The target is FtsH, an ATP-dependent zinc metalloprotease of Enterobacteriaceae that degrades other proteins in the cell; the chain used here may be only one of its domains. The binder is a nanobody, a single antibody domain that makes contact through three variable loops, CDR1 to CDR3, and here also through its framework. Both chains are numbered sequentially from their first residue, not by an antibody scheme. All structures and effects described here were computed by prediction models, not measured, and may not reflect real binding.

Target sequence: MASESNGRKVDYSTFLQEVNNDQVREARINGREINVTKKDSNRYTTYIPVQDPKLLDNLLTKNVKVVGEPPEEPLEHHHHHH

Starting nanobody sequence: QVQLVESGGGLVQAGGSLRLSCAASGRTSSIAYIGWFRQAPGKEREIVGAIKWSGGSAYYADSVRGRVTISRDYAQNTVYLQMNSLKPEDTAVYYCAAMQWEDDDRGYGPVLKFYWGQGTQVTVSS

The predicted pose of the binder on its target:
């Protein structure tokens, strides 16, 4: 059987447990998607299922590096599709 | 749409202090978190710290804990980052970010949407 390079997906509750257990090094937040890098260098994606009012609180309390995606640059001059 | 304007950046010697300001205007009632990120050349925008818009304790990245303080002026809708004991490694563009929970247009559940200011440069020299 062939391994696909689709990236591993982990449910949000498991992600939170791993944060609480000090297993997460970095969380990259992009909308409802979080790209996670664990301290053992394993990586996965998780999805935010509902608003979590303590998301950043929990990440920062556990010393997780939080990375935000920069915005797309505004188009302020003449801009046409290439 | 929320608009954010940072100010207070500049050149400072190592060991020095600087206070950044982020003035928020427009649609501020939906903000969940507001805070600071920084981006050094060739690096990603990484969090410095954040506070819930409703108030409460601030939370800080490990790399700056003990050296920075986030506070807020509710009357002016302004968030401050006080930075002390600055190191050359703190050199970066500092961005204010408002983070809001929004619904996906297609109903896929909540999105944590980031709204960024234009940034203010902090340069720490030896």
């Amino acid at each position: 059987m062939a391994s696909e390079s689709n990236g591993r997906k982990v449910d949000y509750s498991t992600f939170l447990q791993e944060v609480n257990n000090d297993q997460v090094r970095e969380a990259r937040i992009n909308g409802r998607e979080i790209n996670v890098t664990k301290k053992d260098s394993n990586r996965y994606t998780t999805y935010i299922p509902v608003q979590d009012p303590k998301l950043l609180d929990n990440l920062l309390t556990k010393n997780v590096k939080v990375v935000g995606e920069p915005p797309e640059e505004p188009l302020e001059h003449h801009h046409h599709h290439h | 749409q929320v608009q954010l304007v940072e100010s207070g950046g500049g050149l400072v010697q190592a060991g020095g202090s600087l206070r950044l300001s982020c003035a928020a205007s427009g649609r501020t009632s939906s903000i969940a978190y507001i805070g600071w990120f920084r981006q050094a050349p060739g690096k990603e925008r990484e969090i410095v710290g954040a506070i819930k818009w409703s108030g409460g304790s601030a939370y800080y990245a490990d790399s700056v804990r003990g050296r920075v303080t986030i506070s807020r002026d509710y009357a002016q809708n302004t968030v401050y980052l006080q930075m002390n004991s600055l190191k050359p490694e703190d050199t970066a563009v500092y961005y204010c970010a408002a983070m809001q929970w929004e619904d996906d247009d297609r109903g896929y559940g909540p999105v944590l949407k980031f709204y960024w200011g234009q940034g203010t440069q902090v340069t720490v020299s030896s």

The site on the target mixes oily and charged surface. A strand carrying E26, R28 and I29 leads into a loop with G31 and R32. A second loop, I48 to P53, runs into a helix whose exposed residues include L55, L56, D57 and L60. Beside them lies a strand from K65 to G68, followed by E69, P70 and P71. In the starting model, the nanobody's CDRs covered the loops and helix, while its framework lay along the K65 to G68 strand.

The first trial made three replacements: Y to W at position 33, K to H at position 52 and W to Y at position 101. Against the target, the triple form was predicted to perform far worse than the starting design, which remained the current lead. In CDR1, the side chain of Y33 had hydrogen-bonded to the target's D57 and to the backbone of P53, L55 and L56; W33 kept only the P53 bond and the packing on L56. In CDR2, K52 had formed a salt bridge with D57, which H52 lacked. In CDR3, Y101 gave up W101's packing on I48 but gained a hydrogen bond to the backbone of D52. Lost polar contacts with D57 may have contributed, but the three effects cannot be separated.

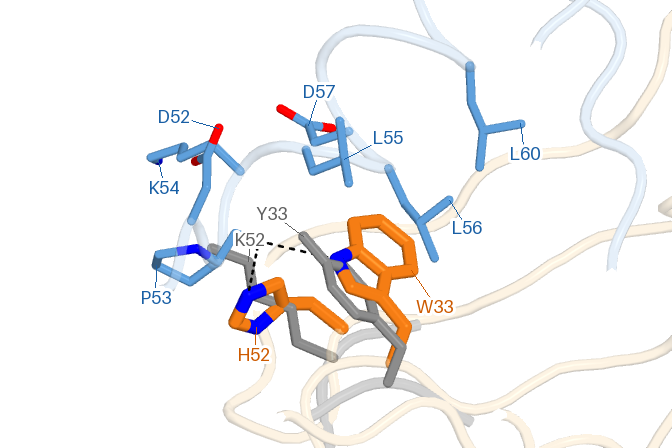
Y to W at position 33 and K to H at position 52, near the target's P53, L56 and D57, with the old side chains in gray, the new ones in orange and the target's residues in blue. The close-ups each come from a single predicted structure, whose polar contacts are dashed; some don't hold up in repeat predictions, and the text doesn't count them.

The next trial replaced L with R at position 112, in CDR3. The R112 variant, set against the current lead, was predicted to be a far weaker binder of the target, and the lead stood. L112 had packed against the target's I29 and shared a backbone-to-backbone hydrogen bond with G31. The model could not place R112 reliably, so its contacts cannot be described. A charged side chain is probably a poor partner for oily I29.

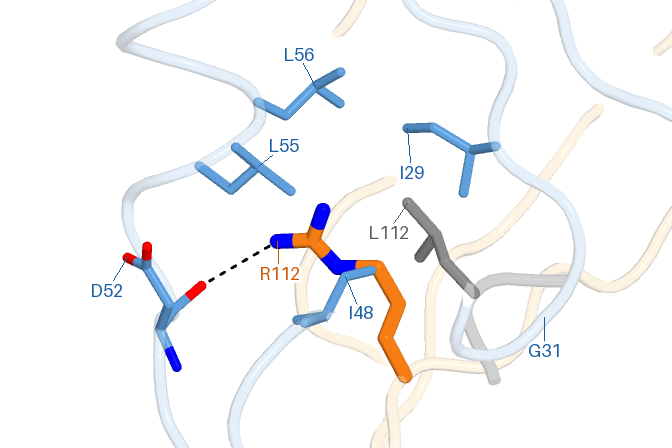
L to R at position 112, shown with the target's I29, G31 and I48.

Position 33 was then tested alone, with Y to L. If one had to sum up the predicted effect in a word, it would be worse, and by a large margin; the lead was unchanged. L33 still packed on the target's L56, but all of Y33's hydrogen bonds were gone. Elsewhere, K52 lost its bond to the backbone of P53, and R45 and R65 lost bonds to G68 and L60. The likely reason is that leucine, being nonpolar, could not replace tyrosine's hydrogen bonds.

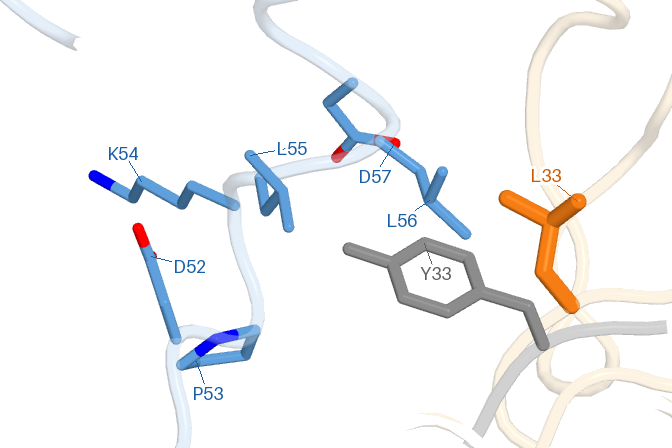
Y to L at position 33, shown with the target's P53, L55, L56 and D57.

Another trial at the same position replaced Y with N. There was reason to expect that this made binding to the target weaker, though not drastically so, and the current lead was kept. N33 touched L56 but made none of Y33's hydrogen bonds, and K52 again lost its bond to the backbone of P53. Asparagine is polar but smaller than tyrosine, which may be why the bonds were not recovered.

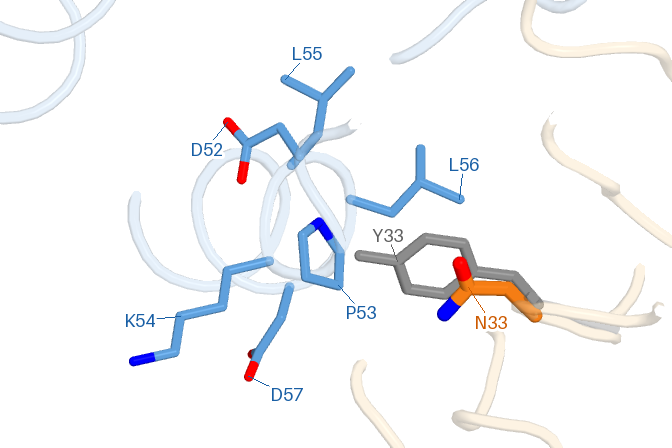
Y to N at position 33, shown with the target's P53, L55, L56 and D57.

Y to V at position 33 followed. Against the target, the V33 form was predicted to perform far worse than the current lead, which stayed in place. V33 kept some packing on L56 and, like the other small replacements, lost the hydrogen bonds. The framework shifted too: R45 lost its contacts with the target's G68 and P70, and E44 its packing on V67. Valine is both small and nonpolar, so it probably offered too little in exchange.

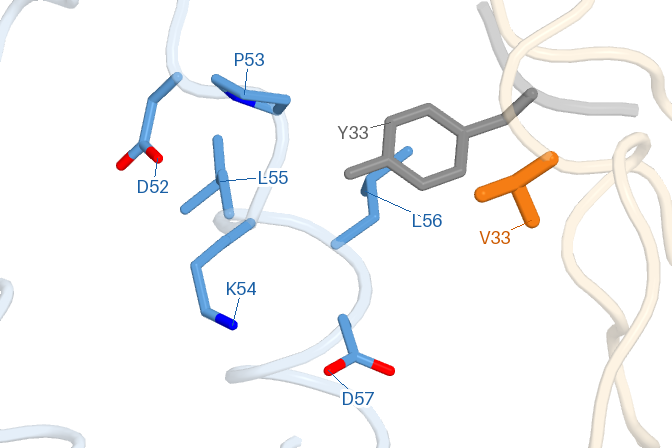
Y to V at position 33, shown with the target's P53, L55, L56 and D57.

Attention returned to position 112, with L to W. The W112 variant, set against the current lead, was predicted to be a far weaker binder of the target, and it was not carried forward. W112 still packed on I29 and added P53 and L56, yet it lost the backbone bond with G31. Around it, Y33 lost its bonds to the backbone of L55 and L56, and K52 its bond to P53. Tryptophan's bulk may have displaced these neighbors, costing more than its extra packing returned.

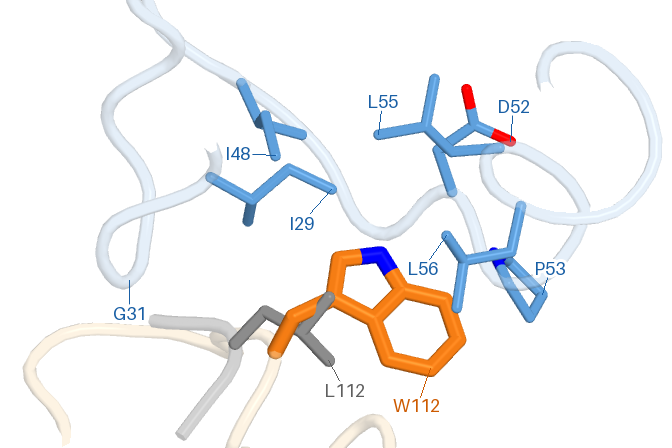
L to W at position 112, shown with the target's I29, G31, P53 and L56.

In CDR2, a trial replaced Y with K at position 59. In a word, the predicted effect was better, and the K59 form became the current lead. Y59 had hydrogen-bonded to the target's D57 and packed on D57 and L60. K59 lost the hydrogen bond but kept the packing. Lysine's positive charge near the negative D57 may be the advantage, although no salt bridge was modelled.

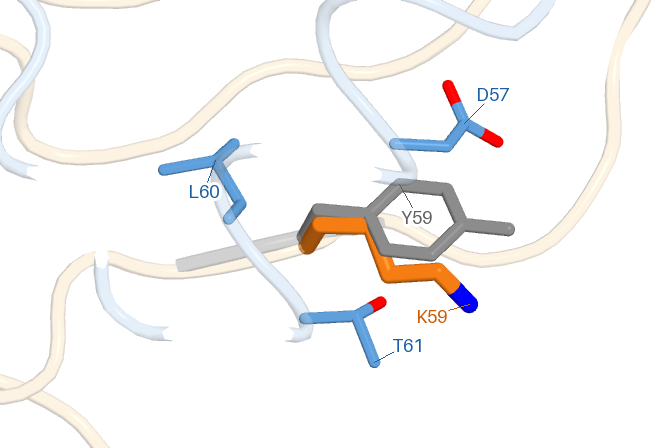
Y to K at position 59, shown with the target's D57, L60 and T61.

Three CDR3 replacements came next: Y to L at position 108, L to Q at position 112 and F to L at position 114. There was reason to expect that together they made binding to the target far weaker, so the K59 form remained the lead. L108 lost Y108's packing on R32. Q112 gave up I29 and the backbone bond with G31, touching I48 instead. L114 kept I29 but lost G68. W101 also let go of I48 and D52. The reduced apolar packing may explain the result, but no single replacement can be blamed.

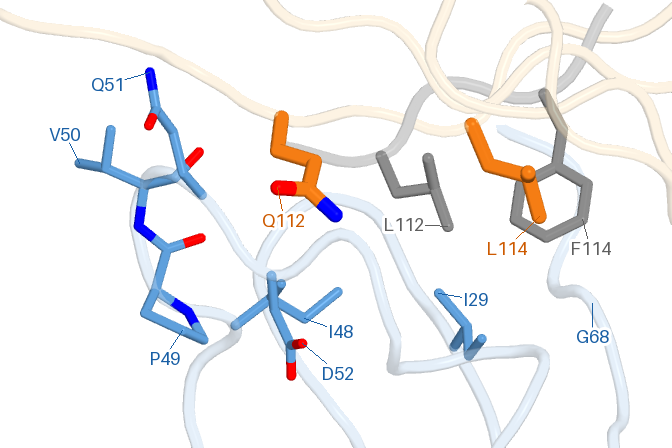
L to Q at position 112 and F to L at position 114, shown with the target's I29, I48 and G68.

The following trial combined W to R at position 101, D to E at position 104 and Y to H at position 108. Against the target, this form was predicted to perform far worse than the current lead, which was retained. W101 had packed on I48, Q51 and D52, Y108 had packed on R32, and D104 had formed a salt bridge with R32 in the lead. None of the three new side chains could be placed reliably. Losing tryptophan's broad aromatic surface is a plausible part of the cause, though the trial does not isolate it.

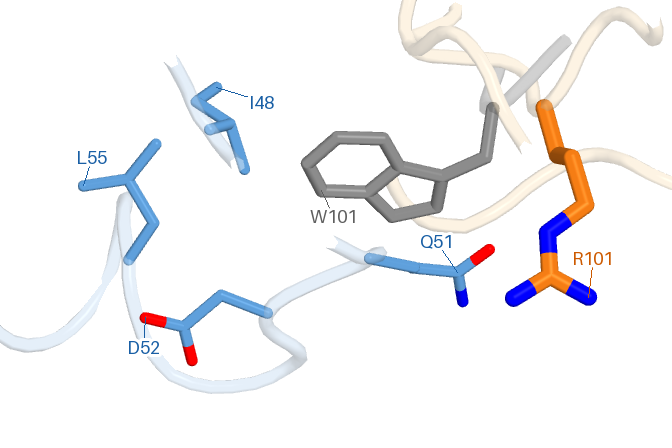
W to R at position 101, shown with the target's I48, Q51, D52 and L55.

Y to F at position 33 was then joined by D to H at position 104 and L to Y at position 112. The triple variant, set against the current lead, was predicted to be a far weaker binder of the target, and the lead did not change. F33 packed on L56 and D57 but lost Y33's hydrogen bonds, and H104 lost the salt bridge with R32. Y112 kept both the packing on I29 and the backbone bond with G31. The lost polar contacts at positions 33 and 104 may be responsible, but the effects remain entangled.

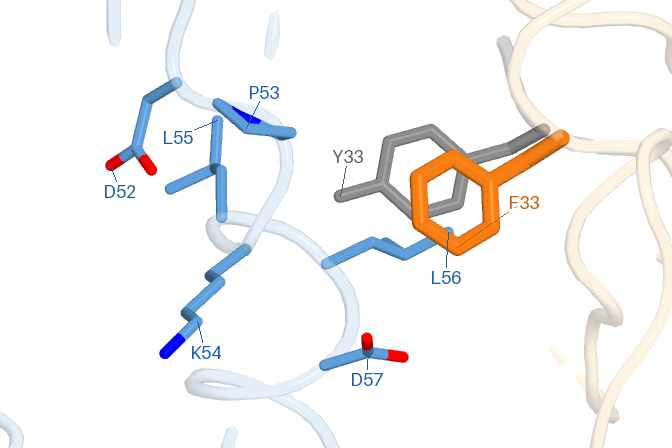
Y to F at position 33, shown with the target's P53, L55, L56 and D57.

A single replacement, Y to R at position 108, was tried next. In a word, its predicted effect was neutral, and the existing lead was kept. R108 packed on the target's R32 much as Y108 had, despite their like charges. Y33 also gained a hydrogen bond to the backbone of D52. The preserved packing may have offset the charge repulsion.

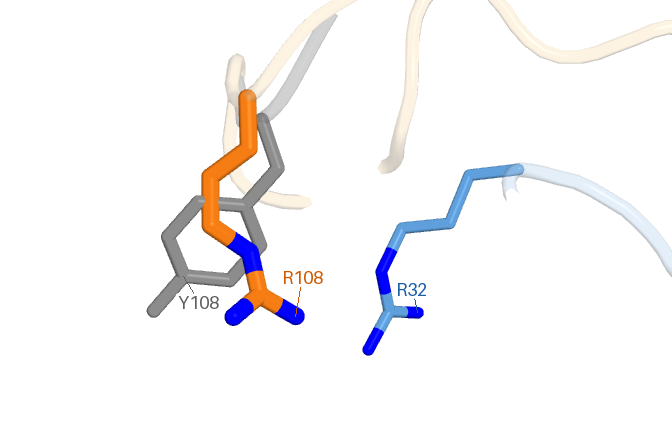
Y to R at position 108, shown with the target's R32.

R at position 108 then returned in company, with Y to D at position 33 and P to A at position 110. There was reason to expect that this combination made binding to the target stronger, and all three replacements were carried forward into a new current lead. D33 lost Y33's hydrogen bonds, kept the packing on L56 and sat near the like-charged D57. A110 gave up P110's contact with P49 but gained a backbone-to-backbone hydrogen bond with I48. W101 reached L55, I47 reached L56, and D103 hydrogen-bonded to Q51. The new contacts around CDR3 may have helped, but those at position 33 do not explain a gain, and the shares of D33 and A110 are unknown.

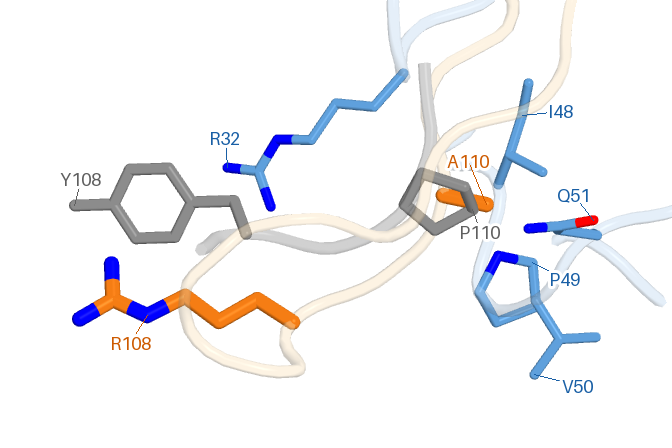
P to A at position 110 and Y to R at position 108, shown with the target's R32, I48, P49, V50 and Q51.

Against this new lead, one trial replaced D with T at position 33, D with N at position 104 and A with Y at position 110. Against the target, the resulting form was predicted to perform far worse than the current lead, which stood. T33 still packed on L56, and N104 lost only a marginal contact with R32. Y110 regained P49 but lost the backbone bond with I48, while W101 lost L55 and I47 lost L56. Tyrosine's larger size at position 110 may have disturbed the loop, though the other changes could also have mattered.

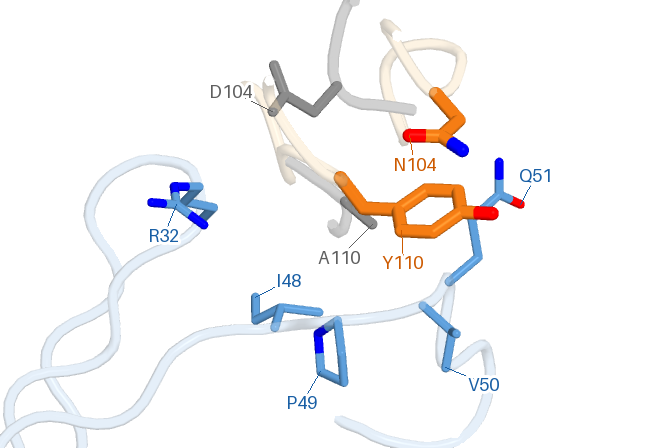
A to Y at position 110 and D to N at position 104, shown with the target's R32, I48, P49, V50 and Q51.

Next came K to R at position 52, R to M at position 108 and L to S at position 112. The triple variant, set against the current lead, was predicted to be a far weaker binder of the target, so nothing was carried forward. R52 packed on P53 but lost K52's hydrogen bond to its backbone. M108 had no lasting contact. S112 lost both I29 and the backbone bond with G31, leaving only slight contacts with G31, R32 and I48. Serine's small, polar side chain is a likely contributor, though not an isolated one.

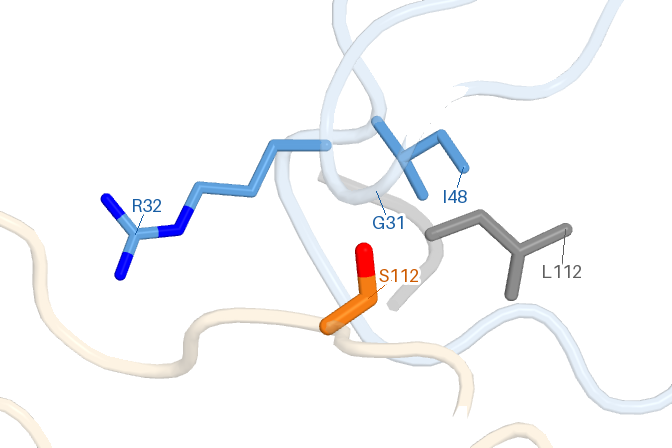
L to S at position 112, shown with the target's G31, R32 and I48, the old binder being laid onto the new pose.

Another triple replaced D with H at position 33, A with W at position 50 and E with R at position 102. In a word, the predicted effect was worse, and heavily so; the lead remained. H33 kept the packing on L56. W50 gained substantial contact with L56 and L60 and a hydrogen bond to D57, where A50 had made only slight contact. R102, like E102, merely grazed Q51. Meanwhile K52 lost its bond to P53, and R45 its bond to G68. Tryptophan's bulk in place of a small alanine may have forced these losses, but the trial cannot confirm it.

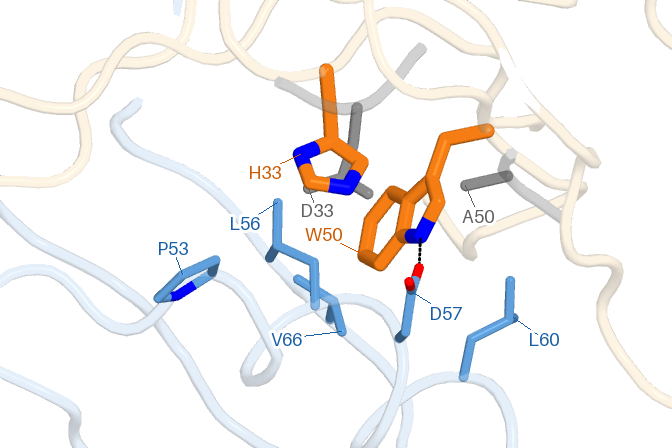
A to W at position 50 and D to H at position 33, shown with the target's P53, L56, D57 and L60.

D was then replaced with S at position 104. There was reason to expect that this made binding to the target neither stronger nor weaker, and D104 was kept. In this lead D104 only grazed R32, and S104 did not hold even that contact. So slight a contact probably contributed little.

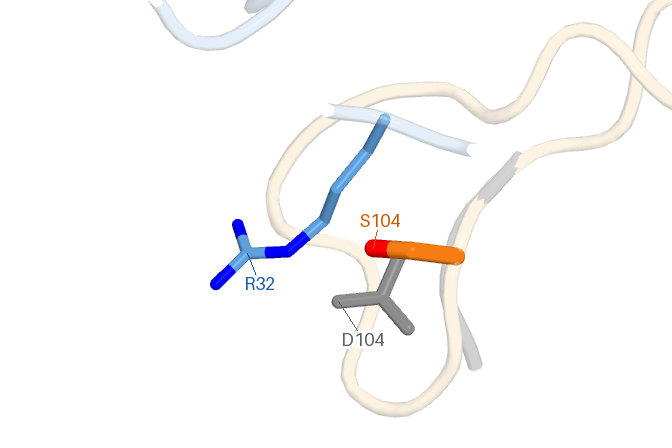
D to S at position 104, shown with the target's R32.

CDR3 was changed at three places at once: W to Y at position 101, D to Y at position 103 and A to L at position 110. Against the target, this form was predicted to perform worse than the current lead, which was retained. Y101 kept Q51 and hydrogen-bonded to the backbone of D52, but lost W101's packing on I48 and L55. Y103 lost D103's hydrogen bond to Q51. L110 kept V50 and Q51 but not the backbone bond with I48. Tyrosine's smaller aromatic surface at position 101 may be one factor among several.

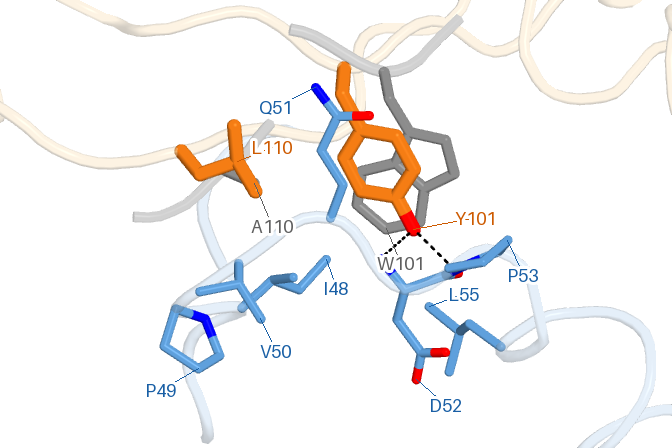
A to L at position 110 and W to Y at position 101, shown with the target's I48, V50, Q51, D52 and L55.

At position 108, R was replaced with F. The F108 variant, set against the current lead, was predicted to be an equivalent binder of the target, and the lead was left as it was. R108 had only brushed R32, and F108 only brushed P49. With so little contact on either side, the side chain's charge probably mattered little.

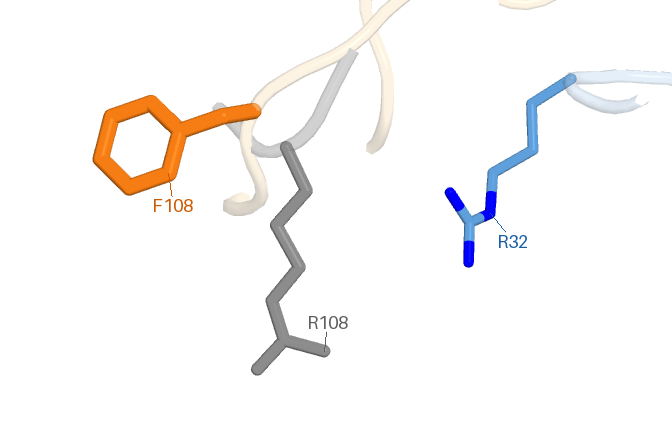
R to F at position 108, shown with the target's R32.

E was replaced with Y at position 102. In a word, the predicted effect was neutral, and E102 was kept. Both side chains made only slight contact with Q51, although D103 beside them gained some packing on it. A residue this marginal probably has little influence.

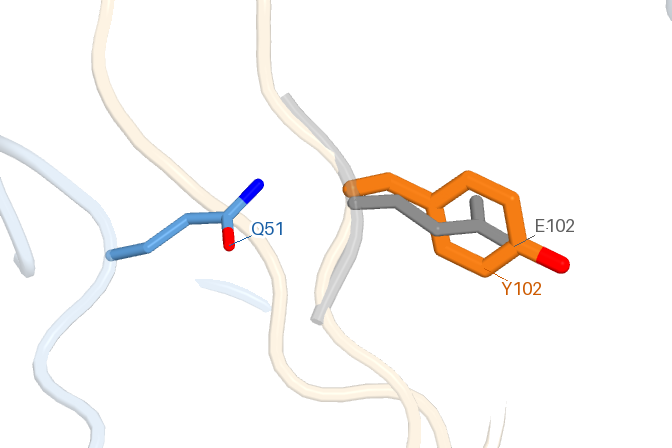
E to Y at position 102, shown with the target's Q51.

That was the last trial. The best design overall was therefore the lead carrying D33, K59, R108 and A110, predicted to bind far more strongly than the starting nanobody. Whether it binds in reality is unknown.

Final nanobody sequence: QVQLVESGGGLVQAGGSLRLSCAASGRTSSIADIGWFRQAPGKEREIVGAIKWSGGSAKYADSVRGRVTISRDYAQNTVYLQMNSLKPEDTAVYYCAAMQWEDDDRGRGAVLKFYWGQGTQVTVSS

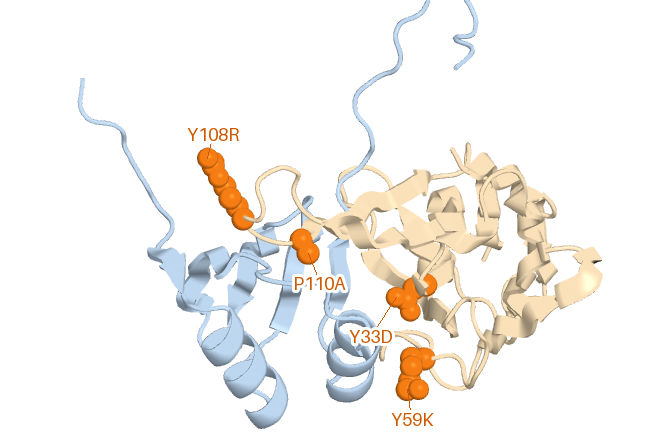
The whole final complex, with the target in pale blue, the binder in pale orange and the side chains that differ from the starting design as orange spheres.

Taken together, the predictions favor a binder that keeps a compact, oily contact at the center of CDR3. Position 112 calls for leucine, which packs on the target's I29 while its backbone pairs with G31. Arginine and tryptophan each failed there alone, and glutamine, tyrosine and serine appeared only in losing combinations. Tryptophan at position 101 covers I48, Q51, D52 and L55; tyrosine and arginine fared worse, though never tested alone.

Near the target's D57, lysine at position 59 is favored, the clearest single gain. Lysine at position 52 also looks worth keeping, since histidine and arginine there appeared only in losing groups. At position 33, leucine, asparagine and valine were each predicted to weaken the original tyrosine design. Aspartate was accepted there alongside R108 and A110, for reasons the contacts do not reveal. Alanine at position 110 belongs to the same successful group, while tyrosine and leucine there came only with losses.

Positions 102, 104 and 108 tolerate certain changes and are less promising places to seek affinity. The framework also carries much of the interface, with E44 facing R28, E46 facing K65, I47 packing on L60 and V66, and W116 covering G68, E69 and P71. None of these was varied, so their importance is inferred from contacts alone. What the predictions advise against is charge or excess bulk at position 112, and trading established contacts for a larger side chain simply because it touches more.